Editing a minibinder against a WXG100 family protein

The target was a WXG100 family type VII secretion target from Micromonosporaceae.

Target sequence: MPEMTFAEFRVALGELQAAIGTVAAEKTRIDTALAAIGAQFAVIDAAWDGPASDSFMELKTWYDGVSTELSSVLGDMIDRMRTAESNYRAAETENQNNAS

Starting binder sequence: DDAEEIAAAVVYASRRFLASLLRKMILKFAEKNGGKNVEPMKALGQIVLQAIKLVGDDISEDEIEEYREEIDSAKSADEAVEILLRIIEDAAD

Co-folded model of the target and the binder:
């Protein structure tokens, strides 16, 4: 009746796998940008030309904290999606074993 | 299906978070600068341009160059701040 076919189940699994790839690619793009921005703090510090290094280091510390949190949140989301994928694969394997 | 919607929402949220981060960085840097020197604000602008493609969709290299020229034209720290904040708003919309 309103049950999912094996073909529909495999499409759903493939869509989840593609979504994981999309979020992982986005995390890589964000991490690369955050690292590039972090590297530029040394360039800006040199251009500052003064003894205000403590105030500048406060900005860098704030930046490092926020960028780490963003990267961690993205990583946690990927981990959740990979757990869902593992559960889908386990269900698929069990269905195949029962059908065979 | 729902996974595709979640992935799109995560991408959208991460880009909005990056835009907010860039805006906060500009304002914190402007506060430390005290409105005195335009060159540190222009240097910060080059960082913003490195990240702007992540903030918005389909930002062309021609648009990036136009933004760069606009930043380079700033004659005061306050003008540079206004330019940078507007660029981020344009890219995020």
């Amino acid at each position: 009746m309103p049950e999912m076919t094996f073909a529909e189940f495999r499409v759903a699994l493939g869509e989840l796998q593609a979504a994981i790839g999309t979020v992982a690619a986005e995390k890589t793009r964000i991490d690369t940008a955050l690292a590039a921005i972090g590297a530029q703090f040394a360039v800006i510090d040199a251009a500052w030309d003064g003894p205000a290094s403590d105030s500048f280091m406060e900005l860098k510390t704030w930046y490092d904290g926020v960028s780490t949190e963003l990267s961690s949140v993205l990583g946690d989301m990927i981990d959740r999606m990979r757990t869902a994928e593992s559960n889908y694969r386990a269900a698929e394997t069990e269905n195949q074993n029962n059908a065979s | 299906d729902d996974a595709e919607e979640i992935a799109a929402a995560v991408v959208y949220a991460s880009r909005r978070f990056l835009a907010s981060l860039l805006r906060k960085m500009i304002l914190k840097f402007a506060e430390k600068n005290g409105g005195k020197n335009v060159e540190p604000m222009k240097a910060l602008g080059q960082i913003v341009l490195q990240a702007i493609k992540l903030v918005g969709d389909d930002i062309s290299e021609d648009e990036i160059e136009e933004y760069r020229e606009e930043i380079d034209s700033a004659k005061s720290a306050d003008e540079a701040v206004e330019i940078l904040l507007r660029i981020i708003e344009d890219a995020a919309d």

All structures and binding outcomes described here were predicted by computer, and none was measured in an experiment.

1. Phe29Met/Lys32Arg, in the binder's first helix, was predicted to be harmless but brought no gain. Methionine kept the phenylalanine's contacts with target Phe56 and Leu59, exchanging Ile44 and Trp48 for Ser55. Arginine preserved the salt bridge to target Glu58. Retaining a hydrophobic side chain and a positive charge may have been enough here. The starting design remained the parent sequence, the best so far and the base for further edits.

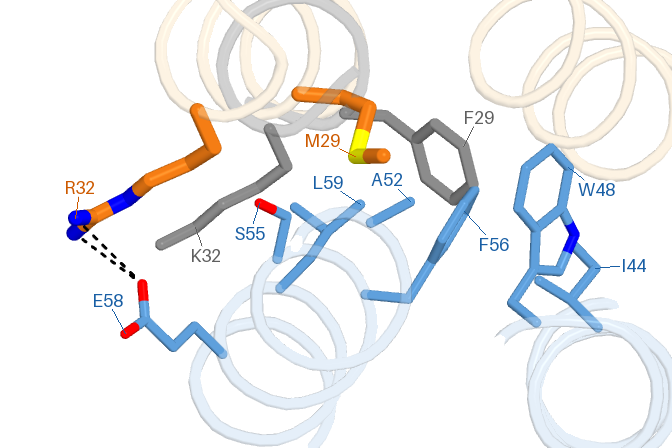
Phe29Met/Lys32Arg near target Phe56, Glu58 and Leu59, with old side chains in gray, new ones in orange and target residues in blue. Dashes in these pictures mark polar contacts in a single prediction; the text follows the consensus of the predictions, so the two can differ.

2. Ala7Gly/Arg15Glu, earlier in the first helix, left predicted binding about the same. Glycine only grazed target Ala19, where alanine had rested. Glutamate replaced a salt bridge to target Glu26 with a pairing of like charges, but also removed a positive charge from beside target Arg29, so the two effects may have offset each other. Neither edit was kept.

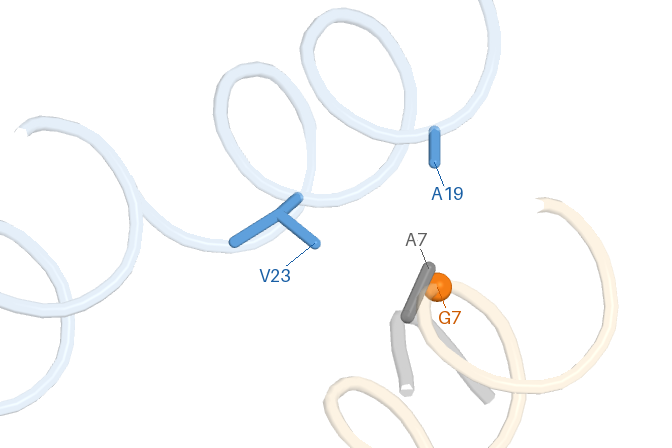
Ala7Gly beside target Ala19 and Val23.

3. Ala43Tyr, in the second helix, was predicted to boost binding. Alanine had scarcely reached target Ile44, whereas tyrosine lay against it, suggesting that the ring covered hydrophobic surface a methyl group could not. Elsewhere, binder Ser14 met target Leu74 and binder Val55 met target Ile30. This variant became the parent sequence.

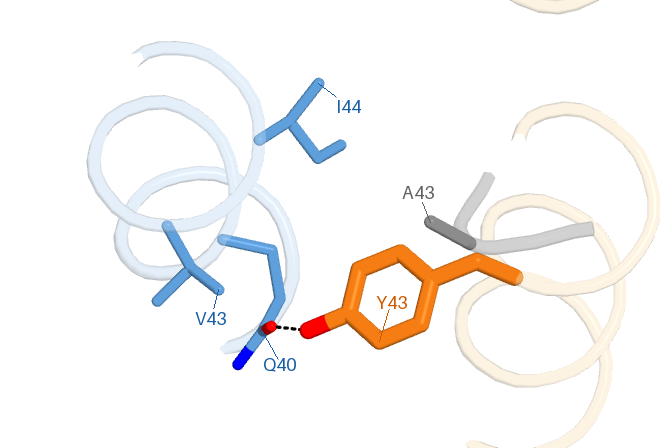
Ala43Tyr with target Gln40, Val43 and Ile44.

4. Asn33Phe/Val55Tyr, one edit in each interface helix, was predicted to be very harmful. Asparagine had touched target Trp48, and valine target Ile30. The variant could not be placed reliably on the target, leaving no new contacts to interpret. Crowding by either ring was possible but unproven, and the parent sequence stayed.

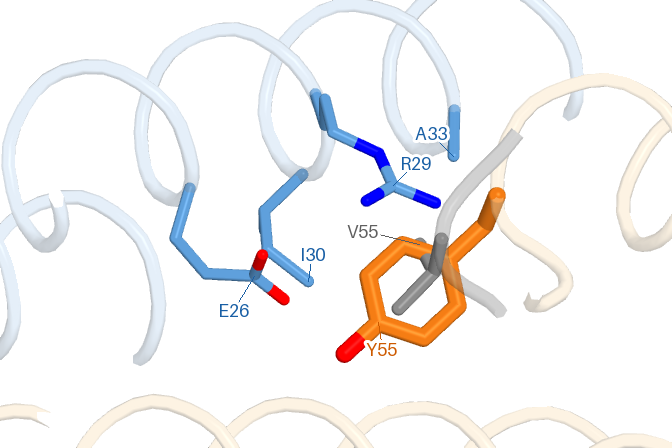
Val55Tyr with target Glu26, Arg29, Ile30 and Ala33.

5. Asn37Tyr, in a binder loop, diminished predicted binding. Asparagine had only brushed target Asp49, and tyrosine settled against target Pro51. However, binder Ser14, Phe29 and Val55 lost target Leu74, Trp48 and Ile30, respectively. The loop contact may have come at the expense of the fit along the helices, and the edit was dropped.

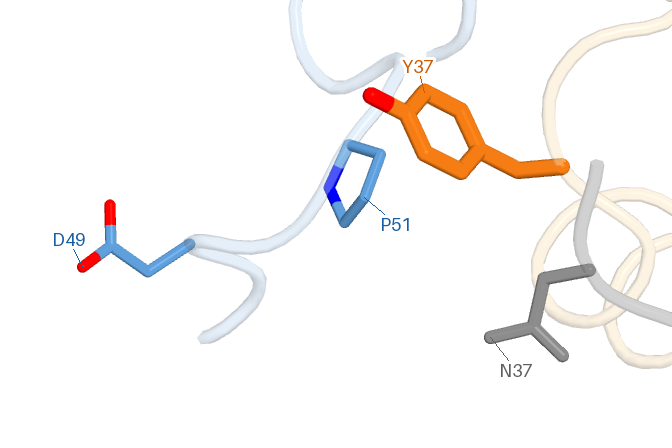
Asn37Tyr near target Asp49 and Pro51.

6. Leu18Phe/Asn33Ile, both in the first helix, gave a large predicted boost. Leucine had hardly touched target Leu34, while phenylalanine reached Ala33, Leu34 and Leu70. Isoleucine gave up the asparagine's contact with target Trp48 and merely skimmed Phe56. Better filling of a hydrophobic patch by the ring seemed the likelier cause, although neither edit was tested alone. Both entered the parent sequence.

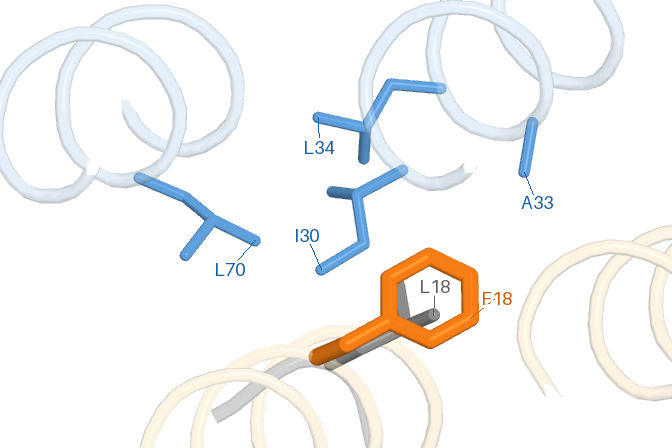
Leu18Phe among target Ile30, Ala33, Leu34 and Leu70.

7. Phe17Arg/Pro40Leu, in the first and second helices, was predicted to be harmless. Arginine still lay against target Leu70 and traded Glu69 for Val73, its hydrocarbon stem perhaps standing in for the ring. Leucine touched target Ala47, where proline had touched Trp48. With no net benefit, the pair was not carried forward.

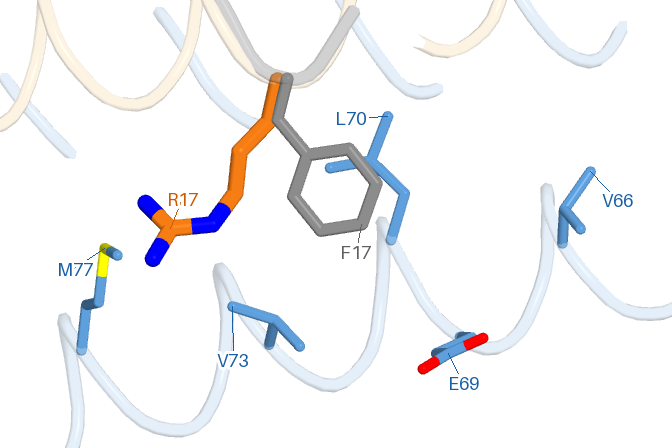
Phe17Arg near target Glu69, Leu70 and Val73.

8. Phe29Leu/Lys32Asn, in the first helix, was predicted to diminish binding sharply. Leucine kept target Phe56 and added Ser55, but lost Ile44 and Leu59. Asparagine stayed against target Ser55 and formed a hydrogen bond to Glu58, though without the lysine's charge. Compared with the methionine and arginine of variant 1, shorter reach or lost charge could have explained the cost. The variant was discarded.

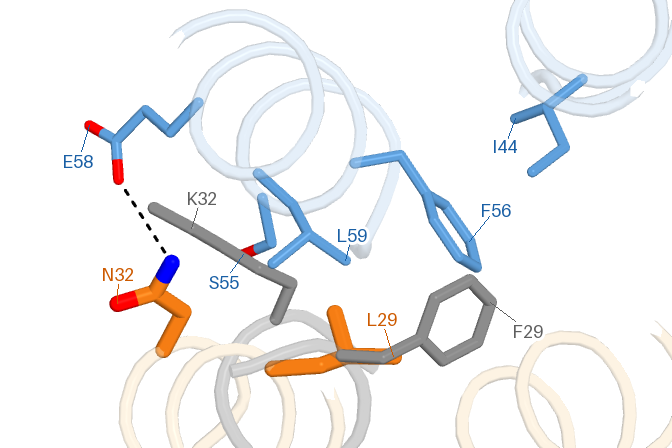
Phe29Leu/Lys32Asn with target Ile44, Ser55, Phe56, Glu58 and Leu59.

9. For Leu54Phe, late in the second helix, the prediction was strongly harmful. The ring retained the leucine's contacts with target Thr32 and Ala33 and added Arg29. Across the interface, however, binder Ser14, Phe17 and Phe18 lost target Leu74, Glu69 and Leu70, respectively. The extra bulk may have shifted how the first helix sat, and the parent sequence kept leucine.

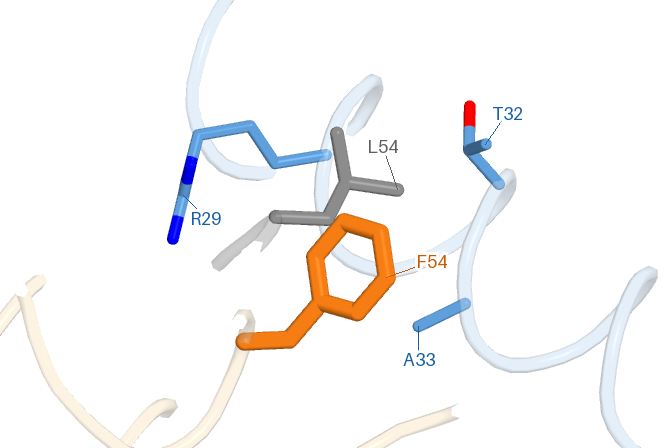
Leu54Phe beside target Arg29, Thr32 and Ala33.

10. Ser14Met/Leu54Ile, spanning both helices, was predicted to be helpful. Serine had touched only target Leu74, while methionine reached Val23, Glu26, Leu74, Met77 and Ile78, a largely hydrophobic pocket suited to a long, flexible side chain. Isoleucine kept target Thr32 and Ala33. The contacts pointed toward methionine, but the paired edits left the credit uncertain. This variant became the parent sequence.

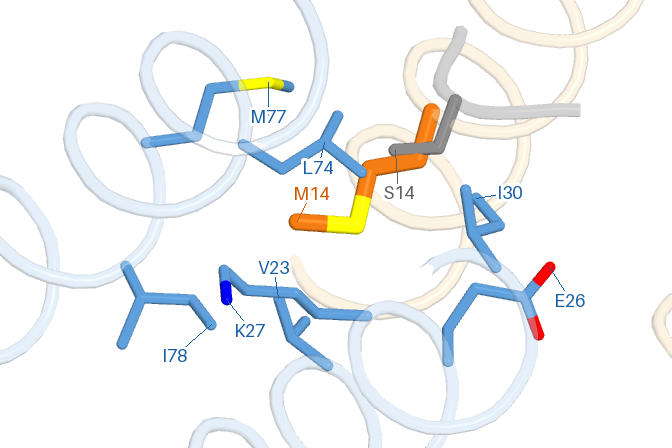
Ser14Met among target Val23, Glu26, Leu74, Met77 and Ile78.

11. Ala7Trp, near the start of the first helix, made no appreciable difference to predicted binding. Despite its size, tryptophan touched the same target residues as alanine, Ala19 and Thr22. Much of the ring may have remained in solvent at this end of the interface. The edit was not adopted.

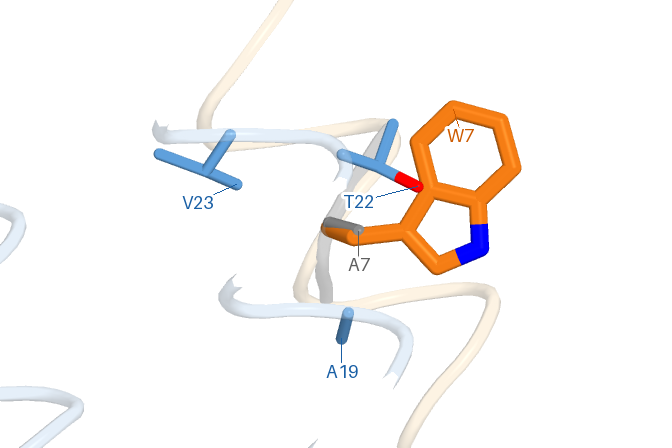
Ala7Trp near target Ala19, Thr22 and Val23.

12. Val11Ile, one helical turn along, was predicted to be harmless. Isoleucine held the valine's contacts with target Val23 and Glu26 and gained Thr22, which binder Ala7 then lost. The added carbon seemed to redistribute packing without improving it, and the parent sequence was unchanged.

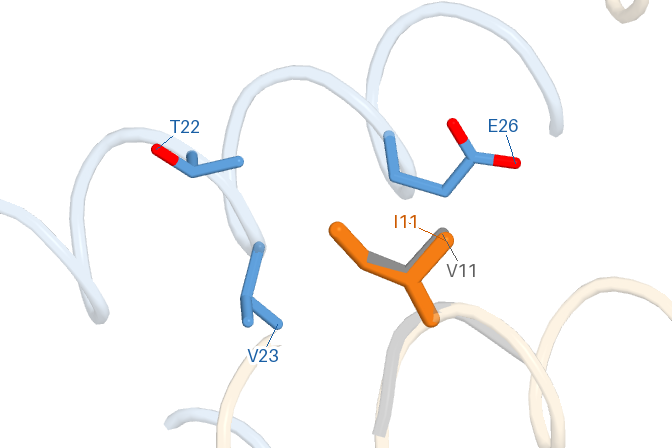
Val11Ile with target Thr22, Val23 and Glu26.

13. Lys28Tyr/Leu44Phe, which put a ring on each helix, was predicted to diminish binding. Tyrosine kept target Leu59 but exchanged Trp62 for Glu58, while phenylalanine met target Phe41 instead of the leucine's partner, Leu59. Binder Met25 also lost target Leu59, and binder Phe29 lost target Ser55 and Phe56. Binder Ile33 picked up those three residues, apparently without compensating. Both edits were set aside.

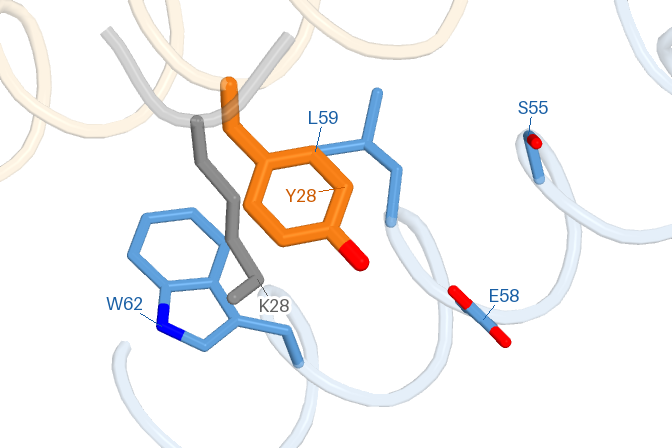
Lys28Tyr near target Glu58, Leu59 and Trp62.

14. Ala7Leu/Arg15Met, in the first helix, came out as harmful in the prediction. Leucine touched target Ala19 and Thr22, as alanine had. Methionine gave up the salt bridge to target Glu26 and met Ile30. That loss may have mattered, yet variant 2 had broken the same bridge in an earlier parent sequence without harm, so the contacts did not fully explain the result. The pair was dropped.

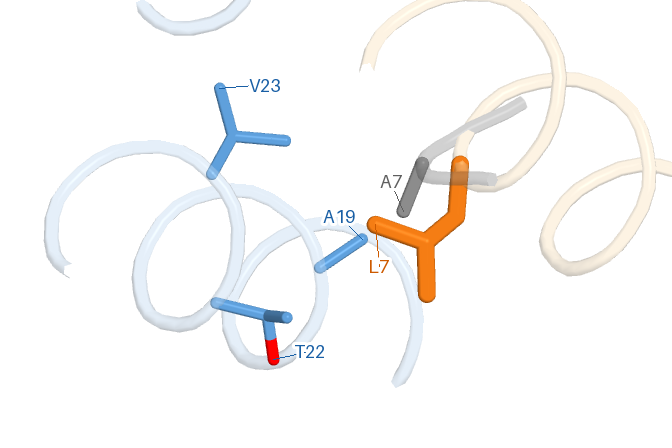
Ala7Leu beside target Ala19, Thr22 and Val23.

15. With Tyr43Trp/Ile47Tyr, on adjacent turns of the second helix, predicted binding diminished. Tryptophan kept target Ile44 but left Ala47, Trp48 and Phe56 for Gln40 and Phe41. The new tyrosine formed a hydrogen bond to target Gln40 and lost the isoleucine's contact with Ile37. A polar bond that competes with water may have been a poor trade for that hydrophobic packing. Neither edit was retained.

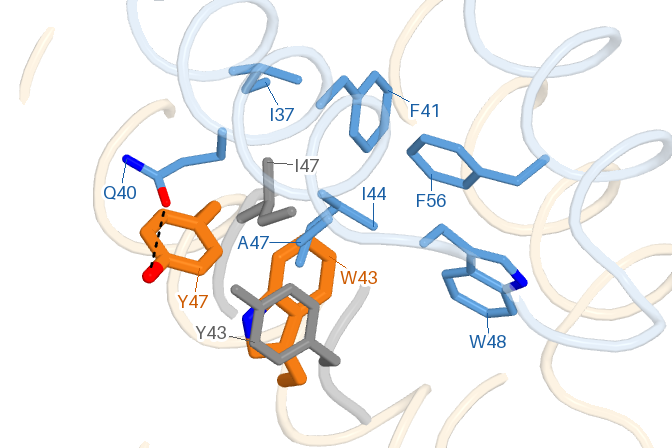
Tyr43Trp/Ile47Tyr with target Ile37, Gln40, Phe41, Ile44 and Trp48.

16. Met14Tyr, in the first helix, was predicted to be neither helpful nor harmful. Tyrosine kept target Val23, Glu26, Leu74 and Met77, lost Ile78, and added a hydrogen bond to the backbone of Leu74. Binder Phe17 meanwhile lost target Met77. The pocket appeared to accept either large side chain, and methionine stayed.

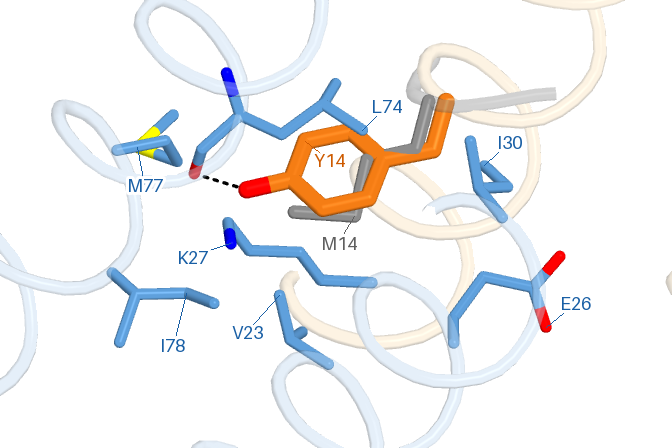
Met14Tyr among target Val23, Glu26, Leu74, Met77 and Ile78.

The best design overall was variant 10, which carried Ser14Met/Leu18Phe/Asn33Ile/Ala43Tyr/Leu54Ile. Its interface was modelled with confidence, and it was predicted to bind far better than the starting design.

Final binder sequence: DDAEEIAAAVVYAMRRFFASLLRKMILKFAEKIGGKNVEPMKYLGQIVLQAIKIVGDDISEDEIEEYREEIDSAKSADEAVEILLRIIEDAAD

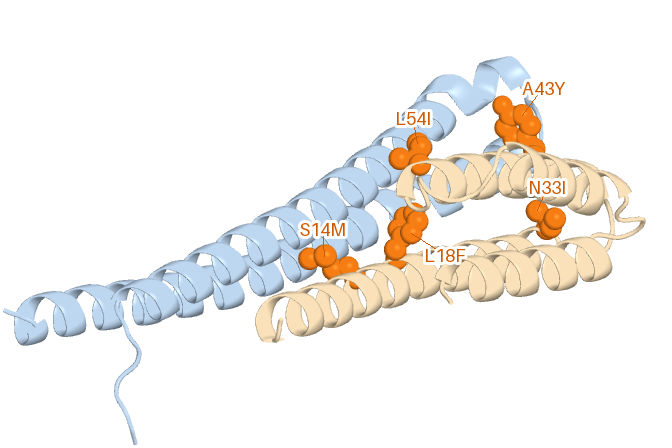
The whole final complex, with the target in pale blue, the binder in pale orange and side chains that differ from the start as orange spheres.

Against this target, the predictions favored two binder helices laying hydrophobic side chains along a long helical surface. Each gain included enlarging a residue that had made little contact. Binder Tyr43 covered target Ile44 and Trp48, binder Phe18 lay on target Ile30, Ala33 and Leu34, and binder Met14 reached between target Val23 and Leu74, where tyrosine served about as well. Of those gains, only the one at position 43 came from a single edit.

Around them, binder Leu21 and Met25, which were never varied, met target Tyr63 and its neighbors. The favored design also had aliphatic side chains at binder positions 47 and 54, phenylalanine at 29, and a positive charge at 32 facing target Glu58, with methionine and arginine an acceptable pair for the last two. Extra bulk at binder positions 7 and 11 earned nothing.

The predictions argued against phenylalanine at binder position 54 and tyrosine at loop position 37. From paired edits only, they also disfavored shortening 29 and 32, combining Leu7 with Met15, and placing larger aromatic residues at 33 and 55, 28 and 44, or 43 and 47. Added size seemed most useful where it reached uncovered hydrophobic surface with little disturbance to the packing already there.